# Shaping a Minibinder Against a CHY-Type Domain

The starting design was an 81-residue minibinder that rested its second and third helices against a bacterial CHY-type domain-containing protein.

Target sequence: MIYGINTDKCGRCVHYHTKNDIAALECRRCQQFFACYQCHDQLRDHKFVPMPVKNTRPIQCGNCGYRLTVDQYQTYQCPQCGHEFNYKCSKHKNIYFEN

Starting design: QSFRAQAREHMERMRELAREGGRYSREELLPMAITLAQEMQRIWREQGTLADAPALDAFFAASDRFMDAVEEGRLDEFLAQ

Predicted complex (target, then binder):
């Protein structure tokens, strides 16, 4: 389940809605996937809590449901279905992930 | 210093880079912009509250426009906003 505001079935939300905005991110506190941190912060009563990088799969491909590691996400392409992710989301990495 | 004030300062530093854009190549400007964005994320994690979210969002919107303007050679359009 991908939570968000006005999300389509691939997880494109009101904040990020280009064809490649299909990466959903896991909040460590919620243990749920959100279309983006803005969706999370509007739907919950706390700031998005970053997932640890090591031994986790904190990204979900909205096209096929595959759970990616952070290393796999750095190619900005789903290794299962081949759909691209929006590489400009790399500027938000410190909101979503922590070492 | 408040989160909103720090967001305003980082936005101004980005505008300064745009004004000085002729001193720097694109390969120099993009990492500088990324560094500013990463610093704002650290400040957000450490000091930000949900009430500060509009200020963070405004900063990232400007950061997106700046990076696009650098890549496209249109810093004048960024500065006009």
């Amino acid at each position: 389940m991908i939570y968000g505001i006005n999300t389509d079935k691939c997880g494109r939300c009101v904040h990020y809605h280009t064809k490649n905005d299909i990466a959903a991110l896991e909040c460590r506190r919620c243990q749920q996937f959100f279309a983006c941190y803005q969706c999370h912060d509007q739907l919950r009563d706390h700031k998005f809590v970053p997932m640890p990088v090591k031994n986790t799969r904190p990204i979900q491909c909205g096209n096929c449901g595959y759970r990616l590691t952070v290393d796999q996400y750095q190619t900005y392409q789903c290794p299962q279905c081949g759909h691209e992710f929006n590489y400009k989301c790399s500027k938000h990495k410190n909101i979503y992930f922590e070492n | 210093q408040s989160f909103r004030a720090q967001a305003r300062e980082h936005m101004e530093r980005m505008r300064e880079l745009a004004r000085e854009g002729g001193r720097y190549s694109r390969e120099e400007l993009l990492p500088m912009a990324i560094t500013l964005a990463q610093e704002m994320q650290r400040i957000w994690r450490e000091q930000g509250t949900l009430a500060d979210a509009p200020a963070l969002d405004a900063f990232f919107a400007a950061s997106d426009r700046f990076m696009d303007a650098v890549e496209e050679g249109r810093l004048d359009e960024f500065l006009a906003q």

On binder helix 2, Q41 and R45 hydrogen-bonded to the target backbone around N94, while W44, R45 and the nearby loop residue G48 held target K47 through their backbones. Helix 3 ran past target Y37 and ended its contacts with salt bridges to target K91 and K88. All structures and binding effects here are computed estimates awaiting experimental confirmation. Each design was made from the best one so far, the incumbent, and compared with it.

## 1. F60M

F60, on binder helix 3, lay against target Y37, K91, H92 and I95. With F60M, predicted affinity improved over the start, and the substitution was kept. Methionine touched only target K91, but binder I34, A37 and Q38 gained contacts at target S90 and K91, while binder Q41 and D57 each lost a hydrogen bond. The slimmer side chain may have let helix 2 settle differently.

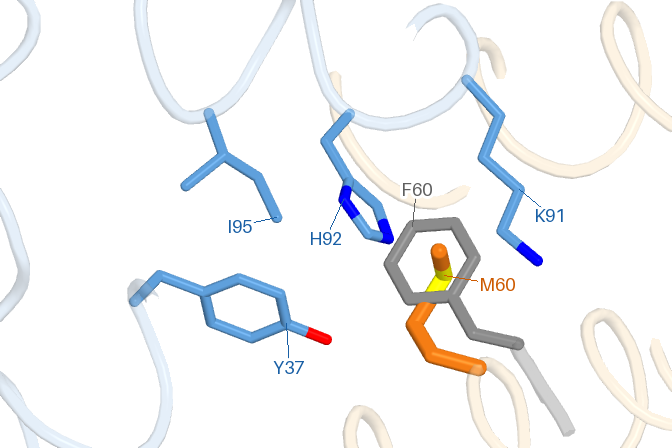
F60M with target Y37, K91, H92 and I95, showing the old side chain in gray, the new in orange and target residues in blue. Each close-up shows one of several predicted models, with close polar atoms joined by dashes; the description keeps to bonds found in a majority of the models.

## 2. R45L

Binder R45, on helix 2, formed a salt bridge with target E98 and hydrogen bonds to the target backbone at N94 and F97. Incorporating R45L left predicted affinity about the same, so the incumbent stood. Leucine kept the backbone bond to target K47 and leaned on target N94, perhaps offsetting the lost polar contacts.

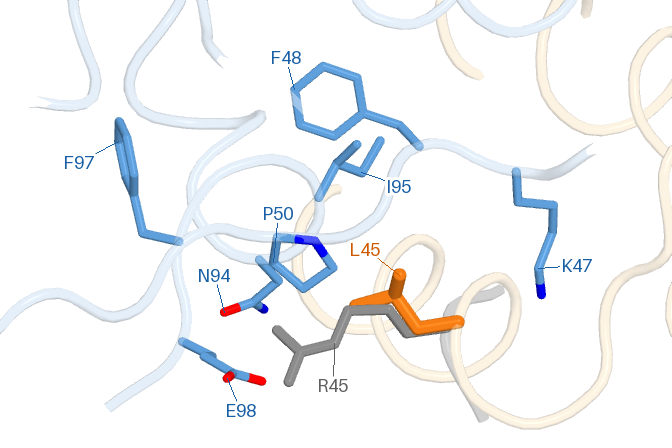
R45L with target K47, P50, N94, F97 and E98.

## 3. A37S and M67D

Binder A37, on helix 2, touched target K91, and binder M67, on helix 3, touched target K88 and K91. According to the prediction, the double variant bound better, and it became the incumbent. Serine only grazed target K91, whereas aspartate formed a salt bridge with it. A negative charge plausibly suited the lysines, but contacts along helix 2 also changed, and neither substitution was tested alone.

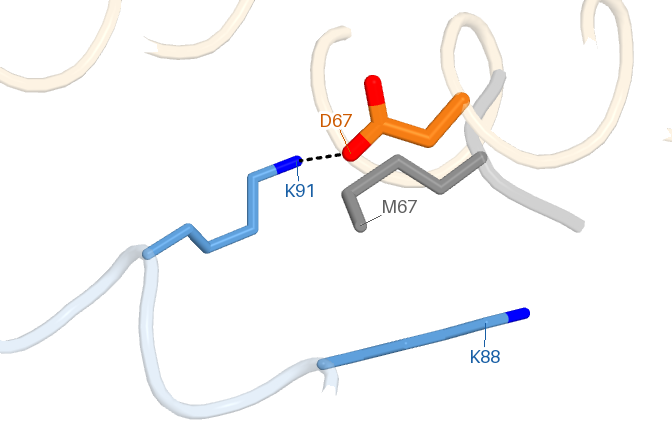
M67D with target K88 and K91.

## 4. R42L

R42, on binder helix 2, had no lasting contact with the target. Introducing R42L raised predicted affinity, and it was carried forward. Leucine settled against target N94, although binder R45 lost its bond to target F97. The added packing probably accounted for the gain, perhaps helped by removing a positive charge near a lysine-rich surface.

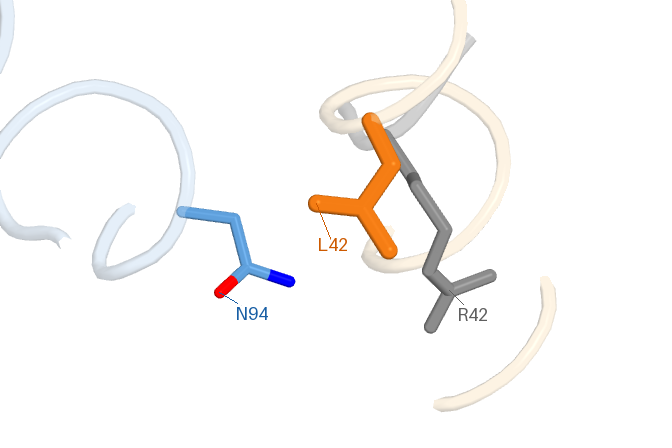
R42L with target N94.

## 5. G48Y

Consider G48Y, at the binder loop glycine whose backbone hydrogen-bonded to target K47. Modelled binding became far worse, and the substitution was dropped. Tyrosine lay against the lysine, but the hydrogen bond was gone. A bulky ring may have been incompatible with the loop geometry that supported it.

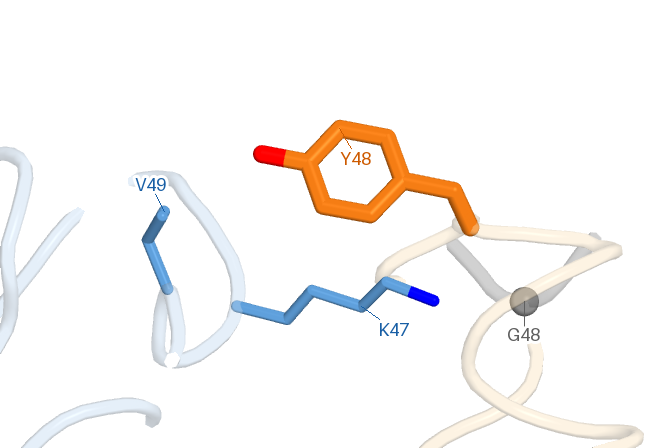
G48Y with target K47 and V49.

## 6. D57Y and M60W

On binder helix 3, D57 touched target Q38, and M60 now only brushed target Y37 and H92. With both substitutions, predicted affinity fell far below the incumbent's, and neither was kept. Tyrosine contacted target Y37 and Q38, while tryptophan hydrogen-bonded to target Y37 and touched target K91, H92 and I95. These added contacts did not explain the loss, though crowding by either ring was possible.

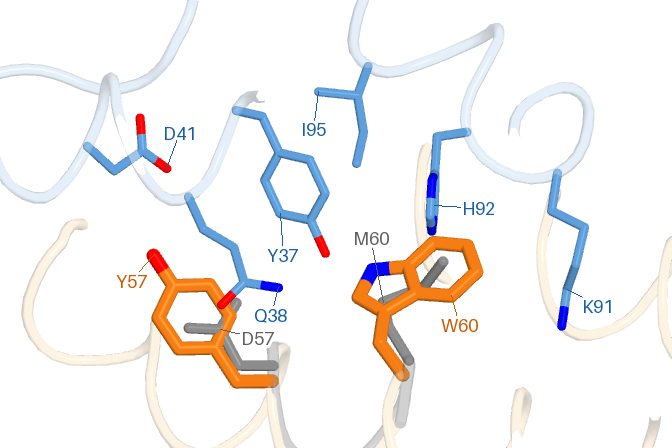
D57Y and M60W with target Y37, Q38, K91, H92 and I95.

## 7. G48N

G48N placed a polar side chain on the binder loop residue that bonded to target K47. Incorporating it reduced predicted affinity, so glycine stayed. Asparagine made no persistent contact, and binder R45 lost its salt bridge to target E98. Asparagine often replaces glycine in turns, but here it was apparently unable to preserve the local fit.

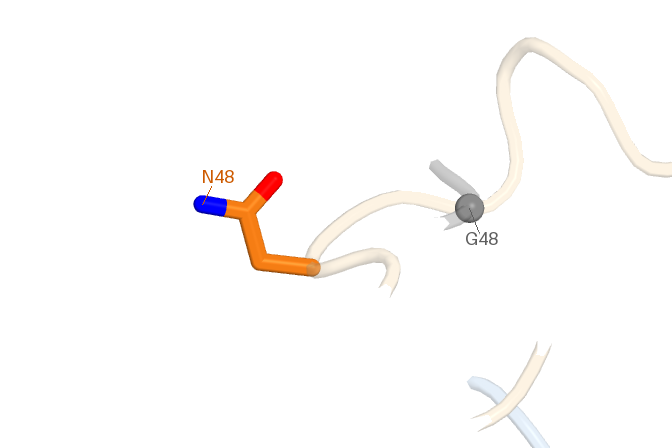
G48N, with the old binder superimposed on the new pose.

## 8. S63D

S63, on binder helix 3, hydrogen-bonded to target K91 through both backbone and side chain. According to the prediction, the S63D variant bound much like the incumbent, which was retained. A salt bridge to the same lysine replaced those bonds, suggesting a roughly even trade.

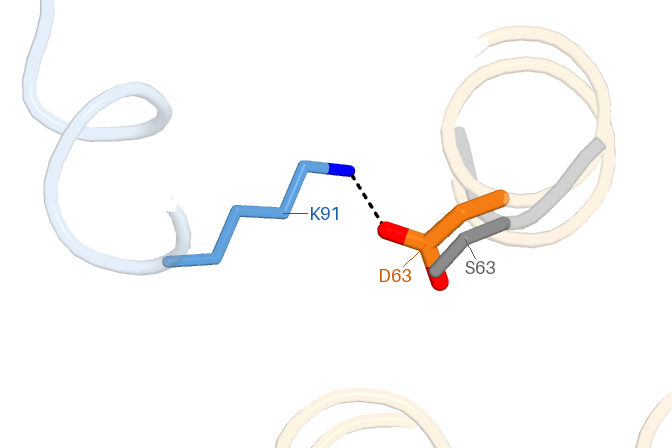
S63D with target K91.

## 9. E46D

E46, on binder helix 2, made only glancing contact with target K47. Introducing E46D kept predicted affinity about level, and the incumbent stood. The shorter aspartate had no stable contact, so the original one had probably contributed little.

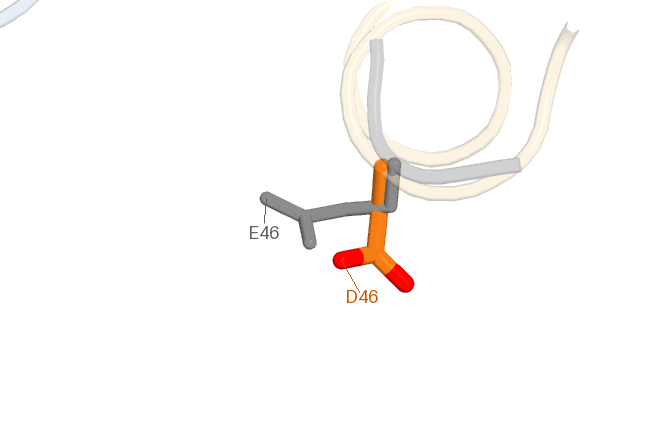
The E46D substitution in close-up.

## 10. L42K

Consider L42K, at the binder helix 2 leucine that rested on target N94. It worsened modelled binding, and leucine was retained. Lysine scarcely reached that asparagine. Together with the earlier arginine, it suggested that this position favored nonpolar packing over a long, positively charged side chain.

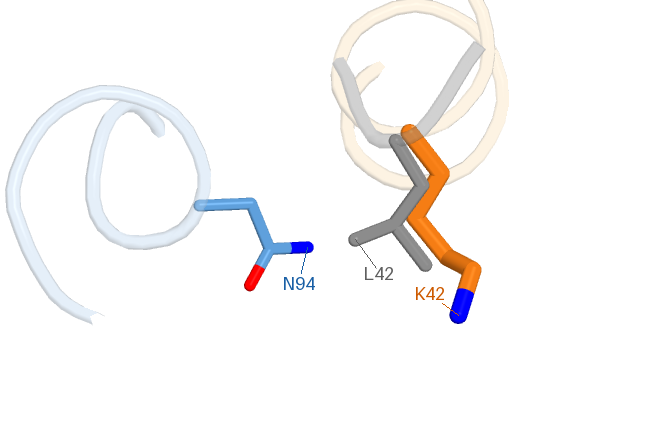
L42K with target N94.

## 11. G48I

G48I put a branched side chain where the binder loop hydrogen-bonded to target K47. Predicted affinity diminished sharply versus the incumbent, and the design was set aside. The binder shifted, isoleucine found no steady partner, and binder W44 and R45 also lost their backbone bonds to target K47. Branching close to the backbone probably distorted the turn.

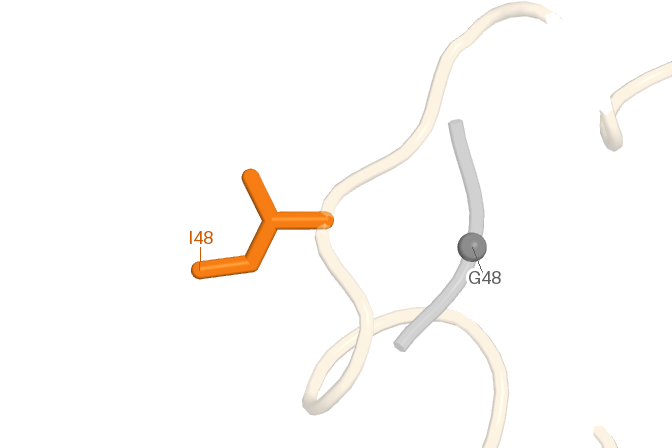
G48I, with the old binder superimposed on the new pose.

## 12. R45D

Binder R45 linked helix 2 to target K47, N94 and E98. Incorporating R45D greatly reduced predicted affinity, so arginine stayed. The variant could not be placed reliably on the target. Since neutral leucine had been tolerated earlier, repulsion from target E98 was a likelier cause than loss of the salt bridge alone.

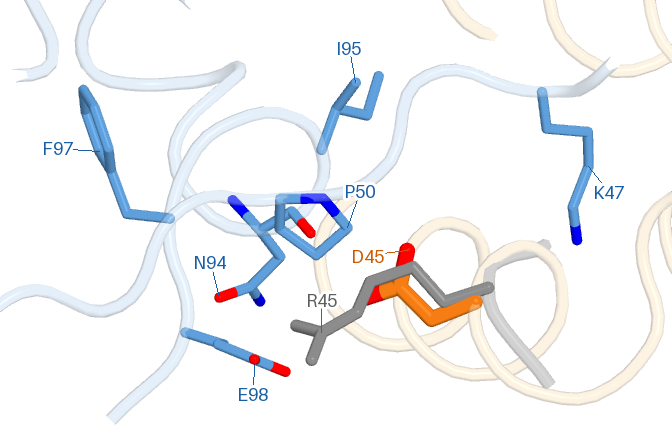
R45D laid onto the earlier pose, with target K47, P50, N94 and E98.

## 13. Q41G

Q41, on binder helix 2, hydrogen-bonded to the backbone of target K91, N94 and I95 and also touched target H92. According to the prediction, the Q41G variant bound better, and it became the incumbent. Glycine only skimmed target N94 and I95, and binder R45 lost its salt bridge. However, binder I34 and Q38 regained contact with target K91, and the latter bonded to the backbone of target S90. Removing the side chain may have allowed a closer fit that outweighed the lost bonds.

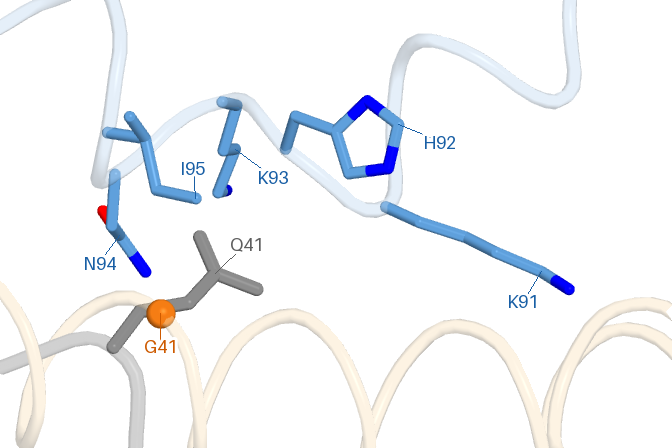
Q41G with target K91, H92, K93, N94 and I95.

## 14. L50Y

L50, on binder helix 3, nestled among target D41, D45, H46 and K47. Introducing L50Y left predicted affinity essentially unchanged, and leucine stayed. Tyrosine kept those contacts and added hydrogen bonds to the backbone of target D41 and R44. Binder D67 lost its salt bridge to target K88, possibly cancelling any benefit.

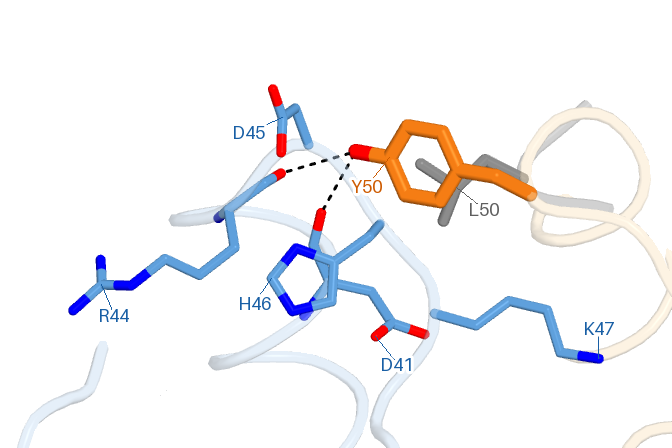
L50Y with target D41, R44, D45, H46 and K47.

## 15. G48A

Consider G48A, which added just a methyl group to the binder loop beside target K47. Modelled binding was about the same, and the incumbent stood. Unlike the three larger replacements, alanine preserved the backbone bond to that lysine. The loop thus seemed to need a small residue, though not necessarily glycine.

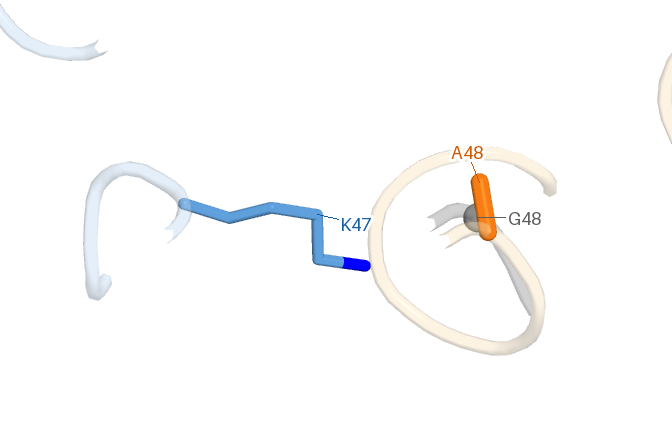
G48A with target K47.

## 16. W44E

W44, on binder helix 2, lay against target K47 and I95 and bonded to the lysine through its backbone. With W44E, predicted affinity dropped steeply, and tryptophan was retained. No dependable binding arrangement emerged. Although glutamate can pair with lysine, it probably could not replace the ring's broad packing surface.

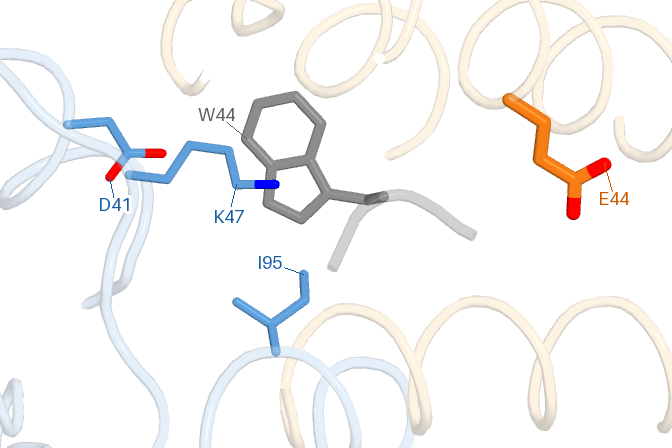
W44E laid onto the earlier pose, with target D41, K47 and I95.

## 17. D67L

D67, on binder helix 3, formed salt bridges with target K88 and K91. Incorporating D67L did not appreciably alter predicted affinity, so aspartate stayed. Leucine rested against target K88, and neighboring contacts rearranged. The charge therefore appeared dispensable here, a further reason not to credit design 3 to M67D alone.

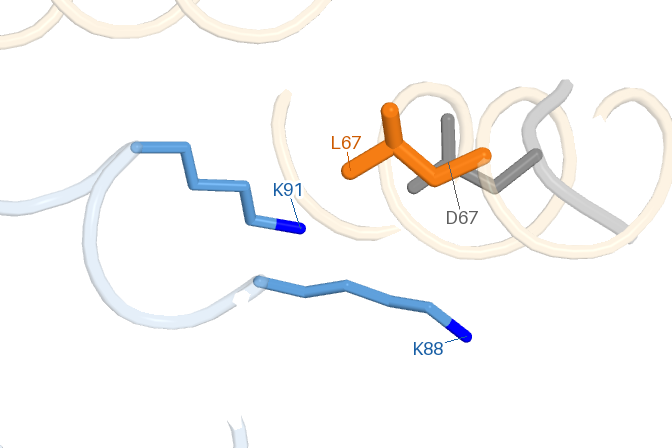
D67L with target K88 and K91.

## What the predictions favor

The best design overall was design 13, which carried A37S, Q41G, R42L, F60M and M67D and was predicted to bind far better than the start.

Final design: QSFRAQAREHMERMRELAREGGRYSREELLPMAITLSQEMGLIWREQGTLADAPALDAFMAASDRFDDAVEEGRLDEFLAQ

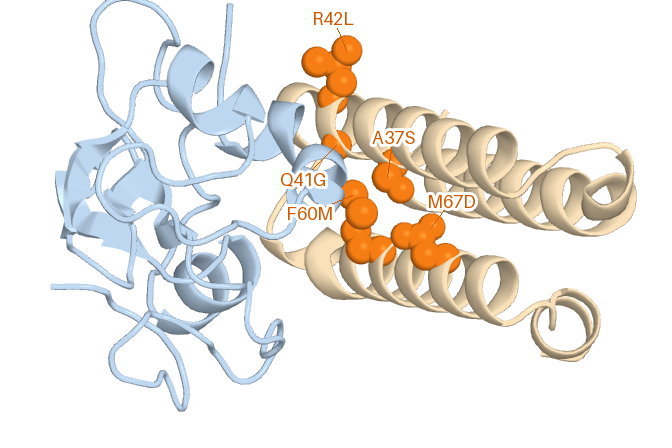
The final complex, with the target in pale blue, the binder in pale orange and side chains that differ from the start as orange spheres.

The predictions favored a binder that held target K47 with a large aromatic residue at position 44 and backbone hydrogen bonds from positions 44, 45 and 48, with glycine or alanine at 48. Against the target helix spanning K91 to I95, they favored glycine at binder position 41, nonpolar leucine at 42 and flexible methionine at 60. Other binder positions were more permissive: arginine or leucine served at 45, leucine or tyrosine at 50, serine or aspartate at 63, and aspartate or leucine at 67. Acidic residues on helix 3 paired with target K88 and K91, although an extra one brought no predicted gain.

The binder features to avoid were an acid at 44 or 45, a positive charge at 42, larger residues at 48, and bulky aromatics at 57 and 60 together. Room for the helices to settle appeared to matter more than the extent of any one side chain's contacts.